# Fitting a nanobody to a Hamiltosporidium VPS9 domain protein

How do you grip a surface that is oily in one place and charged in the next? That is the problem posed by this site on the vacuolar sorting protein 9 domain-containing protein from Hamiltosporidium. Its helices display aromatic and aliphatic side chains among polar ones, and a neighbouring loop mixes acids with a base. A binder has to cover the greasy parts without stranding a charge or pushing like charges together.

The target sequence is: MLYSWIESEHLEIKLDTCILNNSLINFSKLPFYRTPTEKINCYMKHIKFCYKEIGIEKGAEEILPILIYSIIKSDIHNVYIEKLFMNYYKHKNFNRCQHNCTHLNNNFLNFVEPKEICDCLDECMNNYNETTYYLALLDTAISFIERIEFKSLNISREEYNAFIDQKIISFKEPNKIIEISSQKDNKISKIIKYFRKQK

The starting binder, a 118-residue nanobody, is: QVKLEESGGGLVQAGGSLRLSCAASGSTSSLRIMGWFRQAPGKEREFVADILLAAGLTYYADSVKGRFTIYRDNYKNTVYLQMNSLKPEDTAVYYCNALDYSGGLSYWGQGTQVTVSS

In silico complex, binder last:
């Protein structure tokens, strides 16, 4: 990845680097889960772990740099595609109660019942809203990575240019967009940029 | 350059309500998130609430959930904090915050004092 040289100090992250890097072991598994429920759970577990480490009274300003770092350092292939997949199917997870509530399973899928709302439905709605919020944060983090400049980071212009030039030289000639998705360093960044143009 | 201007602070009795406003001016089209933090004397600044300007999705600190409501205007350059059932523990300077992650910049207001008398 073009930005693999970015470290926690460039993003002004105060959390211990060892804690931060250990959290990525589970987050890096995201592309290997097959179902949207499993992927959403993987992501939500990561974000909740990060909140636990930085403090319960923290908001988007504190969590977004950590999420940006996580994306950069986990080297997840096609994180934009993972986000699209989770976001598209999040409402289908809402329609499937995580509890074995007979009323919700039989009635909610058909929408033919009823006036009674069980406590399980309220919990499912809260989980859906929470998931929606954190997927929006993931999209925001991806957008930041797409638009990184030297002024986006806590770094001098000279250092930024030196890191970028060194990375470009090591990549040689990555002009093809789709063919080389198995090569990690420069082609993945261009594939991600190509897919972002489809927005 | 973005400028944030808070208003609506003041003195209120416990159990009362206040509405804070934060108006963003200048180059506001790249702002993504606006929110509120507060700082009591001798304490660290703590998160209160924020809102994703495009989607309108909100997030609250546990200490204010159910009592405070954050919302935005239709032009997405002003945010409000409706504070109900105020407690003496809510006494602090409240700061508006705006995040522009396309440029990596965070903007802060000058703060507005909220004092809740017992």
């Amino acid at each position: 990845m073009l930005y693999s040289w970015i470290e926690s100090e460039h993003l002004e992250i105060k959390l211990d680097t060892c804690i931060l890097n250990n959290s990525l072991i589970n987050f890096s598994k995201l592309p290997f889960y097959r179902t949207p429920t499993e992927k959403i759970n993987c992501y939500m577990k990561h974000i909740k772990f990060c909140y636990k480490e930085i403090g319960i009274e923290k908001g988007a300003e504190e969590i977004l740099p950590i999420l940006i770092y996580s994306i950069i350092k986990s080297d997840i292939h096609n994180v934009y595609i993972e986000k699209l997949f989770m976001n598209y199917y999040k409402h289908k997870n809402f329609n499937r109660c995580q509890h074995n509530c007979t009323h919700l399973n039989n009635n909610f899928l058909n929408f033919v019942e009823p006036k009674e709302i069980c406590d399980c439905l309220d919990e499912c709605m809260n989980n859906y809203n929470e998931t929606t919020y954190y997927l929006a944060l993931l999209d925001t983090a991806i957008s930041f990575i797409e638009r990184i400049e030297f002024k986006s980071l806590n770094i001098s212009r000279e250092e930024y240019n030196a890191f970028i030039d060194q990375k470009i030289i090591s990549f040689k000639e990555p002009n093809k967009i789709i063919e080389i998705s198995s090569q990690k360093d420069n082609k993945i960044s261009k594939i991600i940029k190509y897919f972002r143009k489809q927005k | 350059q973005v400028k944030l201007e808070e208003s609506g602070g003041g003195l209120v009795q416990a159990g009362g309500s206040l509405r804070l406003s934060c108006a963003a001016s200048g180059s506001t089209s790249s702002l993504r998130i606006m929110g509120w933090f507060r700082q009591a004397p001798g304490k660290e600044r703590e998160f209160v609430a924020d809102i994703l300007l495009a989607a309108g999705l909100t997030y609250y600190a546990d200490s204010v959930k159910g009592r405070f409501t954050i919302y935005r205007d239709n032009y997405k350059n002003t945010v409000y904090l409706q504070m109900n059932s105020l407690k003496p523990e809510d006494t602090a300077v409240y700061y508006c915050n705006a995040l522009d992650y396309s440029g990596g910049l965070s903007y802060w207001g000058q703060g507005t004092q909220v004092t809740v008398s017992s």

Nothing here has been tested at the bench; all structures and effects on binding are computed. Residues are numbered sequentially along each chain, with no antibody numbering scheme. Each mutant is made from the best design so far, called the reference, and compared with it.

1. Is binding better after Leu57Phe, or not? It is predicted to be worse. In the starting design, the binder's Leu57, in CDR2, rests against Thr132 and Tyr133 on a target helix. Phenylalanine is also hydrophobic, but the mutant cannot be placed reliably on the target. A larger, rigid ring may not fit where the leucine does, so Leu57 stays.

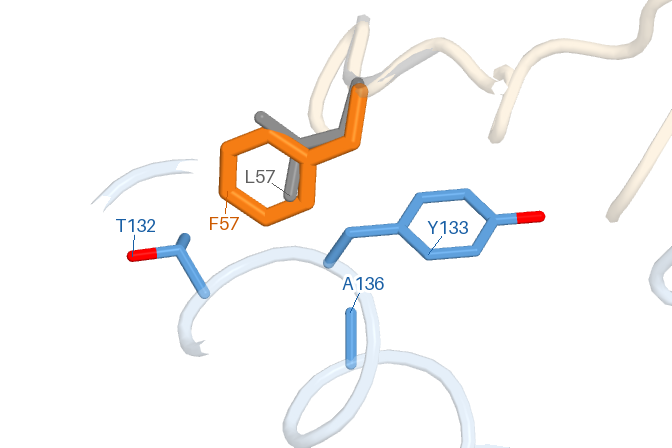
Leu57Phe, overlaid on the reference pose near target Thr132, Tyr133 and Ala136, with the old side chain gray, the new one orange and target residues blue. Only one of the repeated predictions is pictured each time, with dashes for its possible hydrogen bonds; the description keeps to bonds found in a majority of the models.

2. Is Asn97Asp deleterious to binding? Yes, according to the model. Asn97, at the base of the binder's CDR3, only grazes the target's Glu61, and with aspartate there the complex becomes uncertain. Setting an acid beside an acid could be the trouble, though so faint a contact is thin evidence.

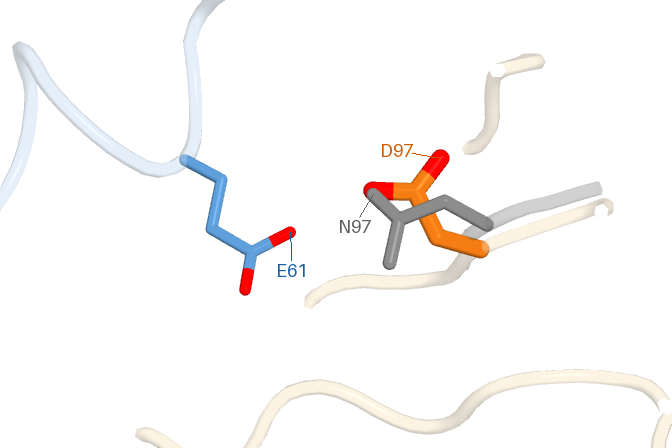
Asn97Asp beside the target's Glu61.

3. Does binding rise after Ser106Ala? No, the prediction is that it falls. The binder's Ser106, in CDR3, forms a hydrogen bond with the target's Glu61. Alanine has no hydroxyl to offer that carboxylate, and no convincing complex emerges. The bond probably helps anchor CDR3 to the target loop.

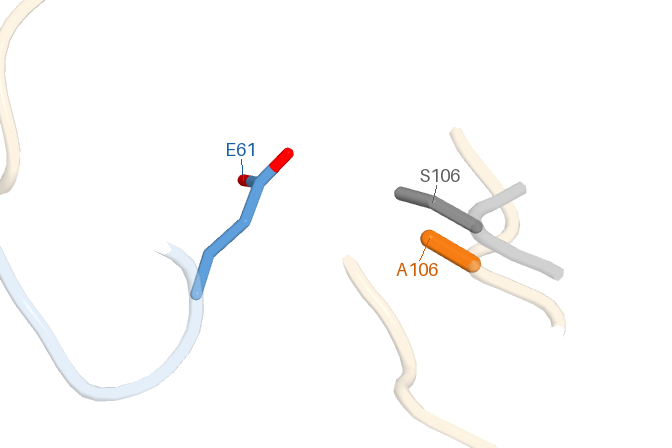
Ser106Ala with the target's Glu61.

4. Briefly, what does Asp50Gly do to binding? It is expected to impair it. Asp50, in the binder's CDR2, hydrogen-bonds to the backbone of target Ala60 and to target Tyr133, bridging the loop and a helix. Glycine removes the side chain altogether, and the model no longer settles on a binding mode, plausibly because that bridge is gone.

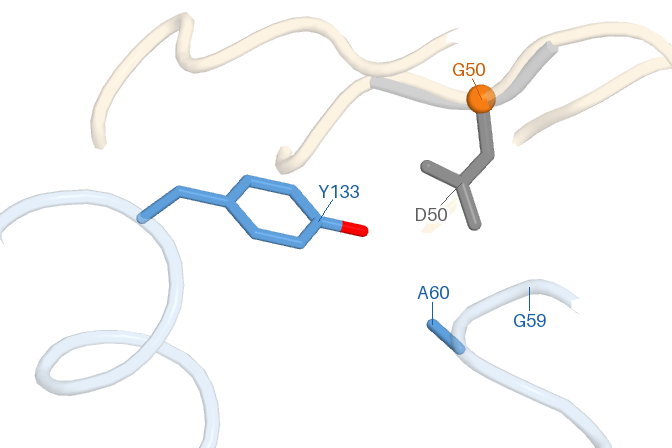
Asp50Gly, superimposed on the reference pose, with target Gly59, Ala60 and Tyr133.

5. Which direction does binding move with Arg32Lys? Downward, in the prediction. The binder's Arg32, in CDR1, lies close to the target's Arg147, an awkward pairing of positive charges. Lysine keeps the charge, and the mutant has no dependable placement. Any repulsion would remain, but the contacts do not explain why lysine does worse than arginine.

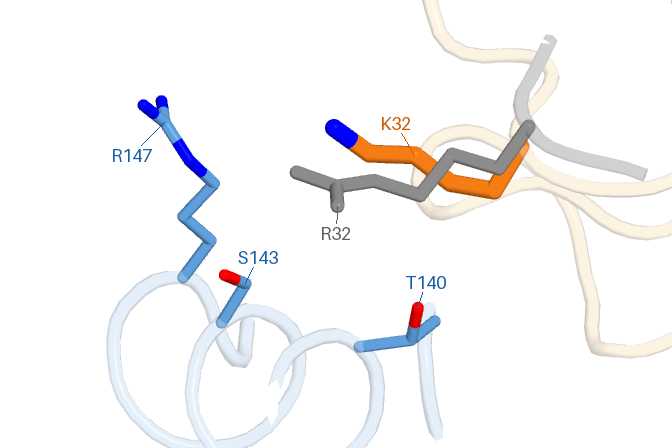
Arg32Lys near target Thr140, Ser143 and Arg147.

6. True or false: would Arg32Val cost the binder some of its binding? False; it is predicted to gain. Valine removes the positive charge near the target's Arg147 and nestles against target Thr140. Since lysine did not help, shedding the charge, shortening the side chain or both are the likely reasons. CDR2 adjusts too. Binder Asp50 now also leans on target Tyr133, and binder Tyr59 trades its hydrogen bond to Tyr134 for packing and a hydrogen bond with Glu130. Binder Leu52 and Leu57 lose touch with target Leu137 and Tyr133, respectively. This mutant becomes the reference.

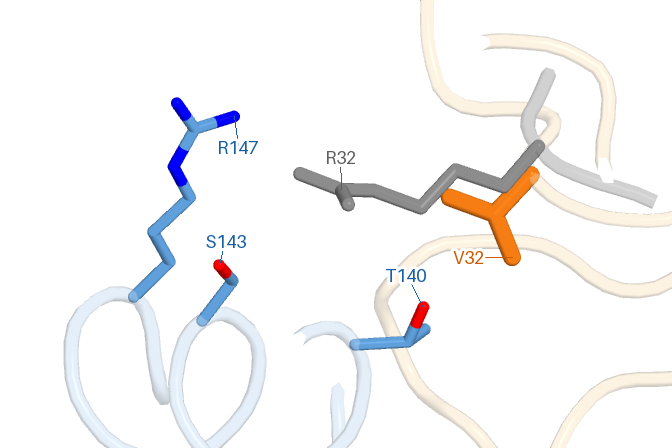
Arg32Val alongside target Thr140, Ser143 and Arg147.

7. Is binding better after Asn97Thr, or not? The model says it is far worse. The binder's Asn97 has only its glancing contact with target Glu61, yet threonine leaves the pose in doubt. Threonine is neutral, so charge repulsion cannot account for both substitutions here. Asparagine may support the shape of CDR3, something the contacts alone cannot show.

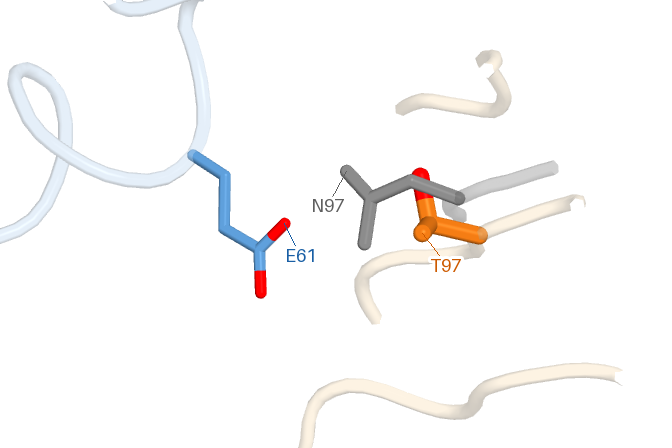
Asn97Thr next to the target's Glu61.

8. Is Ala55Tyr deleterious to binding? No, it is predicted to be advantageous. The binder's Ala55, in CDR2, makes no consistent contact with the target. Tyrosine reaches the helix, lying against target Ala136 and hydrogen-bonding to Asp139. A ring with a polar tip seems well matched to a small hydrophobic patch bordered by an acid. The gain comes despite the loss of binder Tyr60's backbone hydrogen bond to target Lys58 and of binder Tyr101's packing on target Arg147. Tyr55 is carried forward.

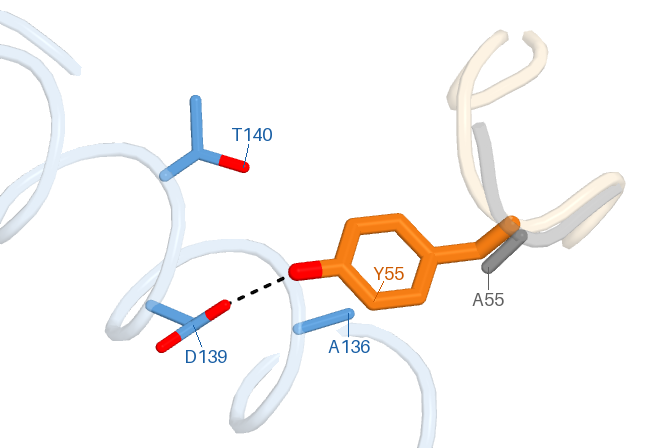
Ala55Tyr with target Ala136, Asp139 and Thr140.

9. Does binding rise after Tyr101Leu? Yes, computed binding rises. The binder's Tyr101, in CDR3, sits against target Ser143 and Phe144, hydrogen-bonds to the backbone of Thr140, and uses its own backbone to bond with Ser152. In this comparison leucine keeps just the packing on Phe144. The contacts lost make the gain hard to explain, although a smaller hydrophobic side chain may settle more easily against that ring. Leu101 joins the reference.

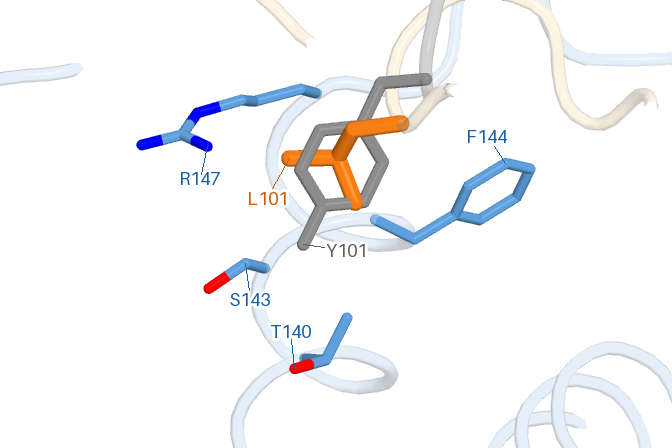
Tyr101Leu among target Thr140, Ser143, Phe144 and Arg147.

10. In short, what does Leu105Tyr do to binding? The prediction is that it impairs it. Here the binder's Leu105, in CDR3, just brushes target Glu12, while tyrosine just brushes target Lys151. The bigger side chain finds no firm partner, but neither contact is substantial enough to explain the decline.

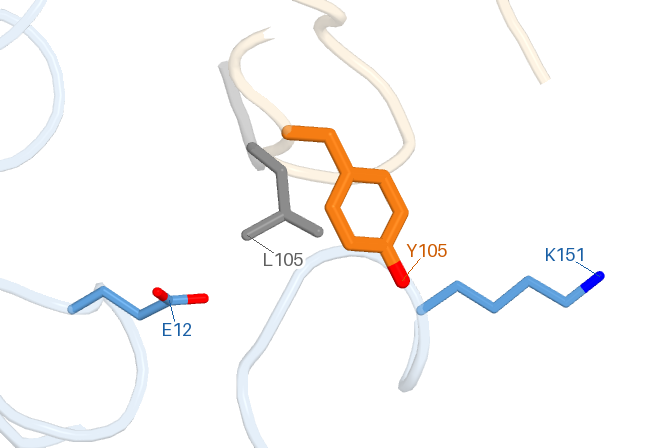
Leu105Tyr with the target's Glu12 and Lys151.

11. Which way does binding move with Leu57Trp? Sharply downward, in the model. The binder's Leu57 lies against target Thr132 and Tyr133, and tryptophan in its place yields no trustworthy complex. Both aromatic replacements at this position have now fared poorly, which suggests limited room against the helix.

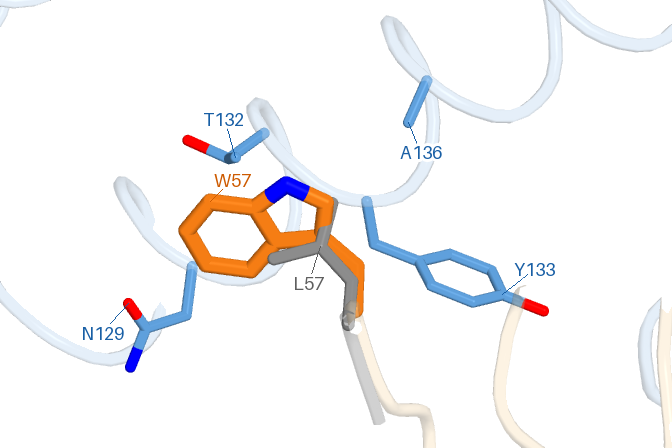
Leu57Trp near target Asn129, Thr132, Tyr133 and Ala136.

12. True or false: would Leu101Thr cost the binder some binding? True, a loss is predicted. Like leucine, threonine at binder position 101 touches target Phe144, and it adds a hydrogen bond to target Arg147. That bond evidently does not pay for the swap. Leucine has now outdone both tyrosine and threonine, so a medium-sized, fully nonpolar side chain appears to suit this spot.

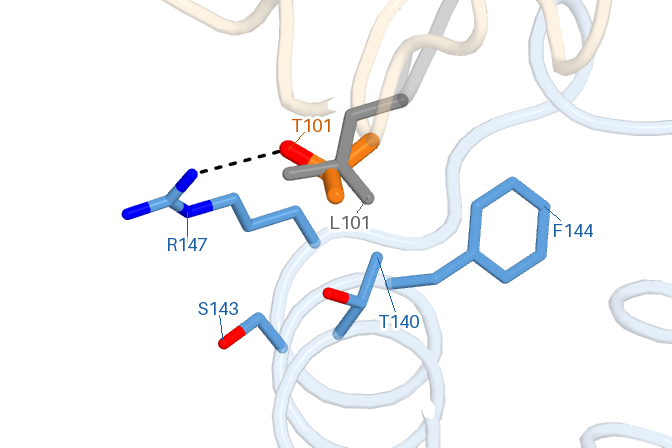
Leu101Thr among target Thr140, Ser143, Phe144 and Arg147.

13. Is binding better after Thr58Ser, or not? Not better; it is predicted to be about the same. The binder's Thr58, in CDR2, only skims target Tyr133, and serine does likewise. The methyl group that distinguishes them seems to contribute little. The reference keeps threonine.

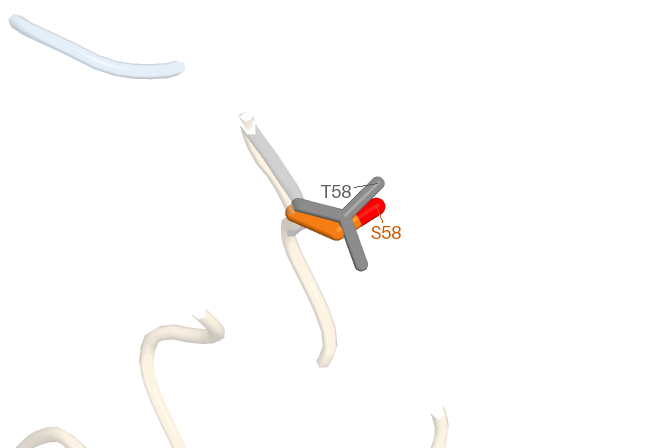
Thr58Ser, with no target residue near enough to be drawn.

14. Is Asp50Asn deleterious to binding? Yes, and the predicted damage is large. Asparagine at binder position 50 retains the hydrogen bond to target Tyr133, but loses the packing against it and the bond to the backbone of target Ala60. Binder Tyr59 also comes away from target Tyr134. The side chains are almost the same size, but asparagine replaces an oxygen that accepts hydrogen bonds with an amide nitrogen that donates them. Together with the glycine result, this points to a need for the carboxylate itself.

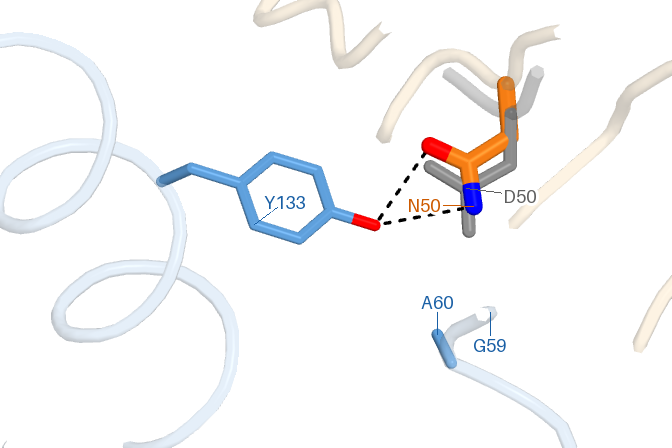
Asp50Asn with target Gly59, Ala60 and Tyr133.

15. Does binding rise after Tyr59Glu? Yes, it is expected to rise. The binder's Tyr59, in CDR2, lies against target Lys58, Tyr133 and Tyr134 and hydrogen-bonds to Glu130. Glutamate gives up Tyr134 and Glu130, stays against Lys58 and Tyr133, and forms a salt bridge with Lys58. That charge pairing probably outweighs the lost ring, even though the binder's Lys65 now sits near the same target lysine. This mutant is the new reference.

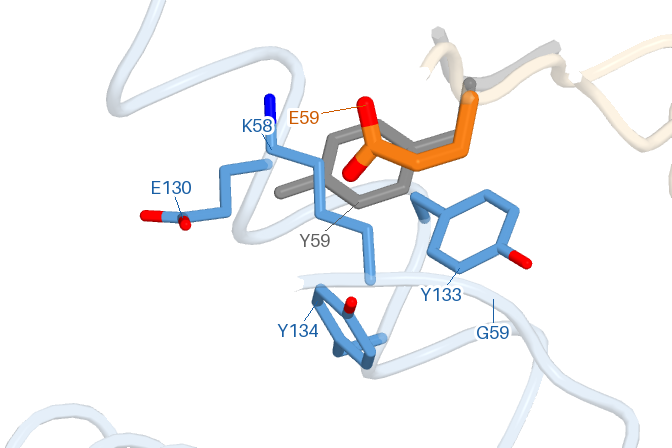
Tyr59Glu with target Lys58, Gly59, Glu130, Tyr133 and Tyr134.

16. Briefly, what does Leu99Asp do to binding? It impairs it severely, by prediction. The binder's Leu99, in CDR3, covers target Ala60 and Glu61. With aspartate, the model cannot dock the binder with any certainty. The change removes a hydrophobic surface and puts a negative charge beside Glu61, and either could be responsible.

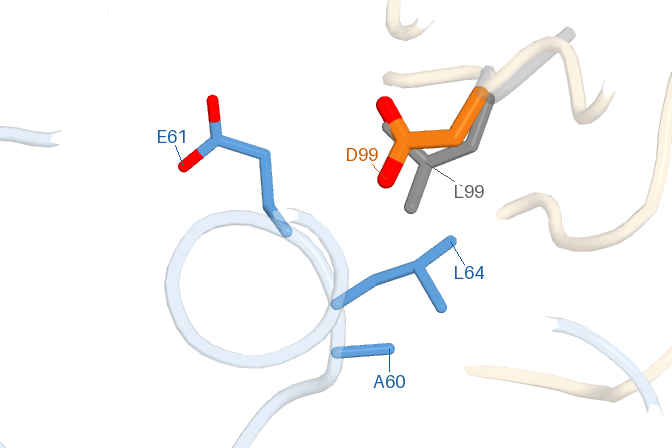
Leu99Asp, laid over the reference pose, with target Ala60, Glu61 and Leu64.

17. Which direction does binding move with Leu105Lys? Hardly anywhere; the prediction stays about flat. In the current reference, the binder's Leu105 rests on target Pro65 and Phe144, whereas lysine finds no lasting partner. Binder Leu99 loses contact with target Ala60, and the backbone hydrogen bonds from binder Leu101 to target Ser152 and from binder Gly104 to target Lys151 disappear. The backbone of binder Ser102 picks up Ser152 instead. This rearrangement may compensate, but the contacts do not clearly explain the tie. Leu105 stays.

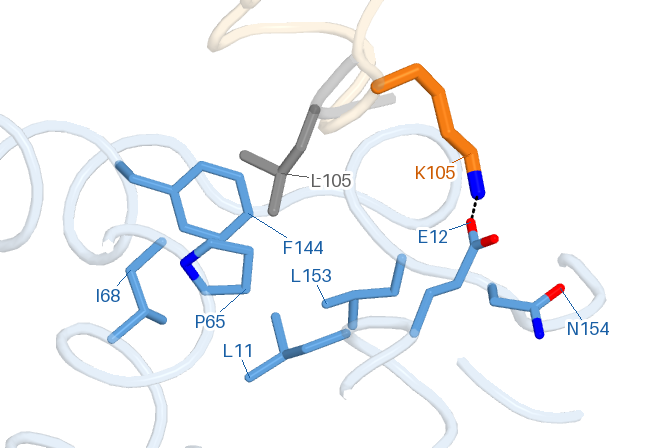
Leu105Lys with nearby target residues, including Leu11, Glu12, Pro65, Ile68 and Phe144.

The best design overall is Arg32Val + Ala55Tyr + Tyr59Glu + Tyr101Leu. It is predicted to bind far better than the starting nanobody, and its interface is modelled with confidence.

Its sequence is: QVKLEESGGGLVQAGGSLRLSCAASGSTSSLVIMGWFRQAPGKEREFVADILLAYGLTEYADSVKGRFTIYRDNYKNTVYLQMNSLKPEDTAVYYCNALDLSGGLSYWGQGTQVTVSS

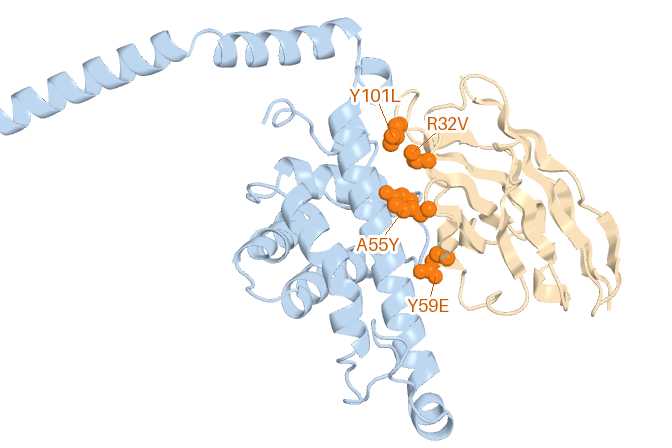
The whole final complex, with the target pale blue, the binder pale orange and the side chains that differ from the start shown as orange spheres.

So what does this target want? Around the target loop from Lys58 to Glu61, the predictions favor precise polar partners. On the binder, that means Asp50 to link the Ala60 backbone with Tyr133, a hydroxyl at 106 for Glu61, and glutamate at 59 for Lys58, which also pairs with binder Asp62 in the final model. Binder Leu99 supplies nonpolar cover, alongside Ile33, Phe37, Phe47 and Trp108, whose roles were not probed. Asn97 is best kept despite its faint contact.

Along the target helices, the predictions favor hydrophobic side chains of the appropriate size: valine at binder position 32 against Thr140, leucine at 57 against Thr132 and Tyr133, and leucine at 101 against Phe144. In the final model, Leu101 also reaches Ser143 and Arg147. Position 55 has room for a tyrosine that spans Ala136 and Asp139, while 58 tolerates serine and 105 tolerates lysine.

The predictions argue against a positive charge at binder position 32 near the target's Arg147, aspartate at 97 or 99 near its Glu61, aromatic bulk at 57 or 105, and giving up the carboxylate at 50. They also warn against chasing hydrogen bonds for their own sake: at 101, plain leucine beats both of the side chains that offer one.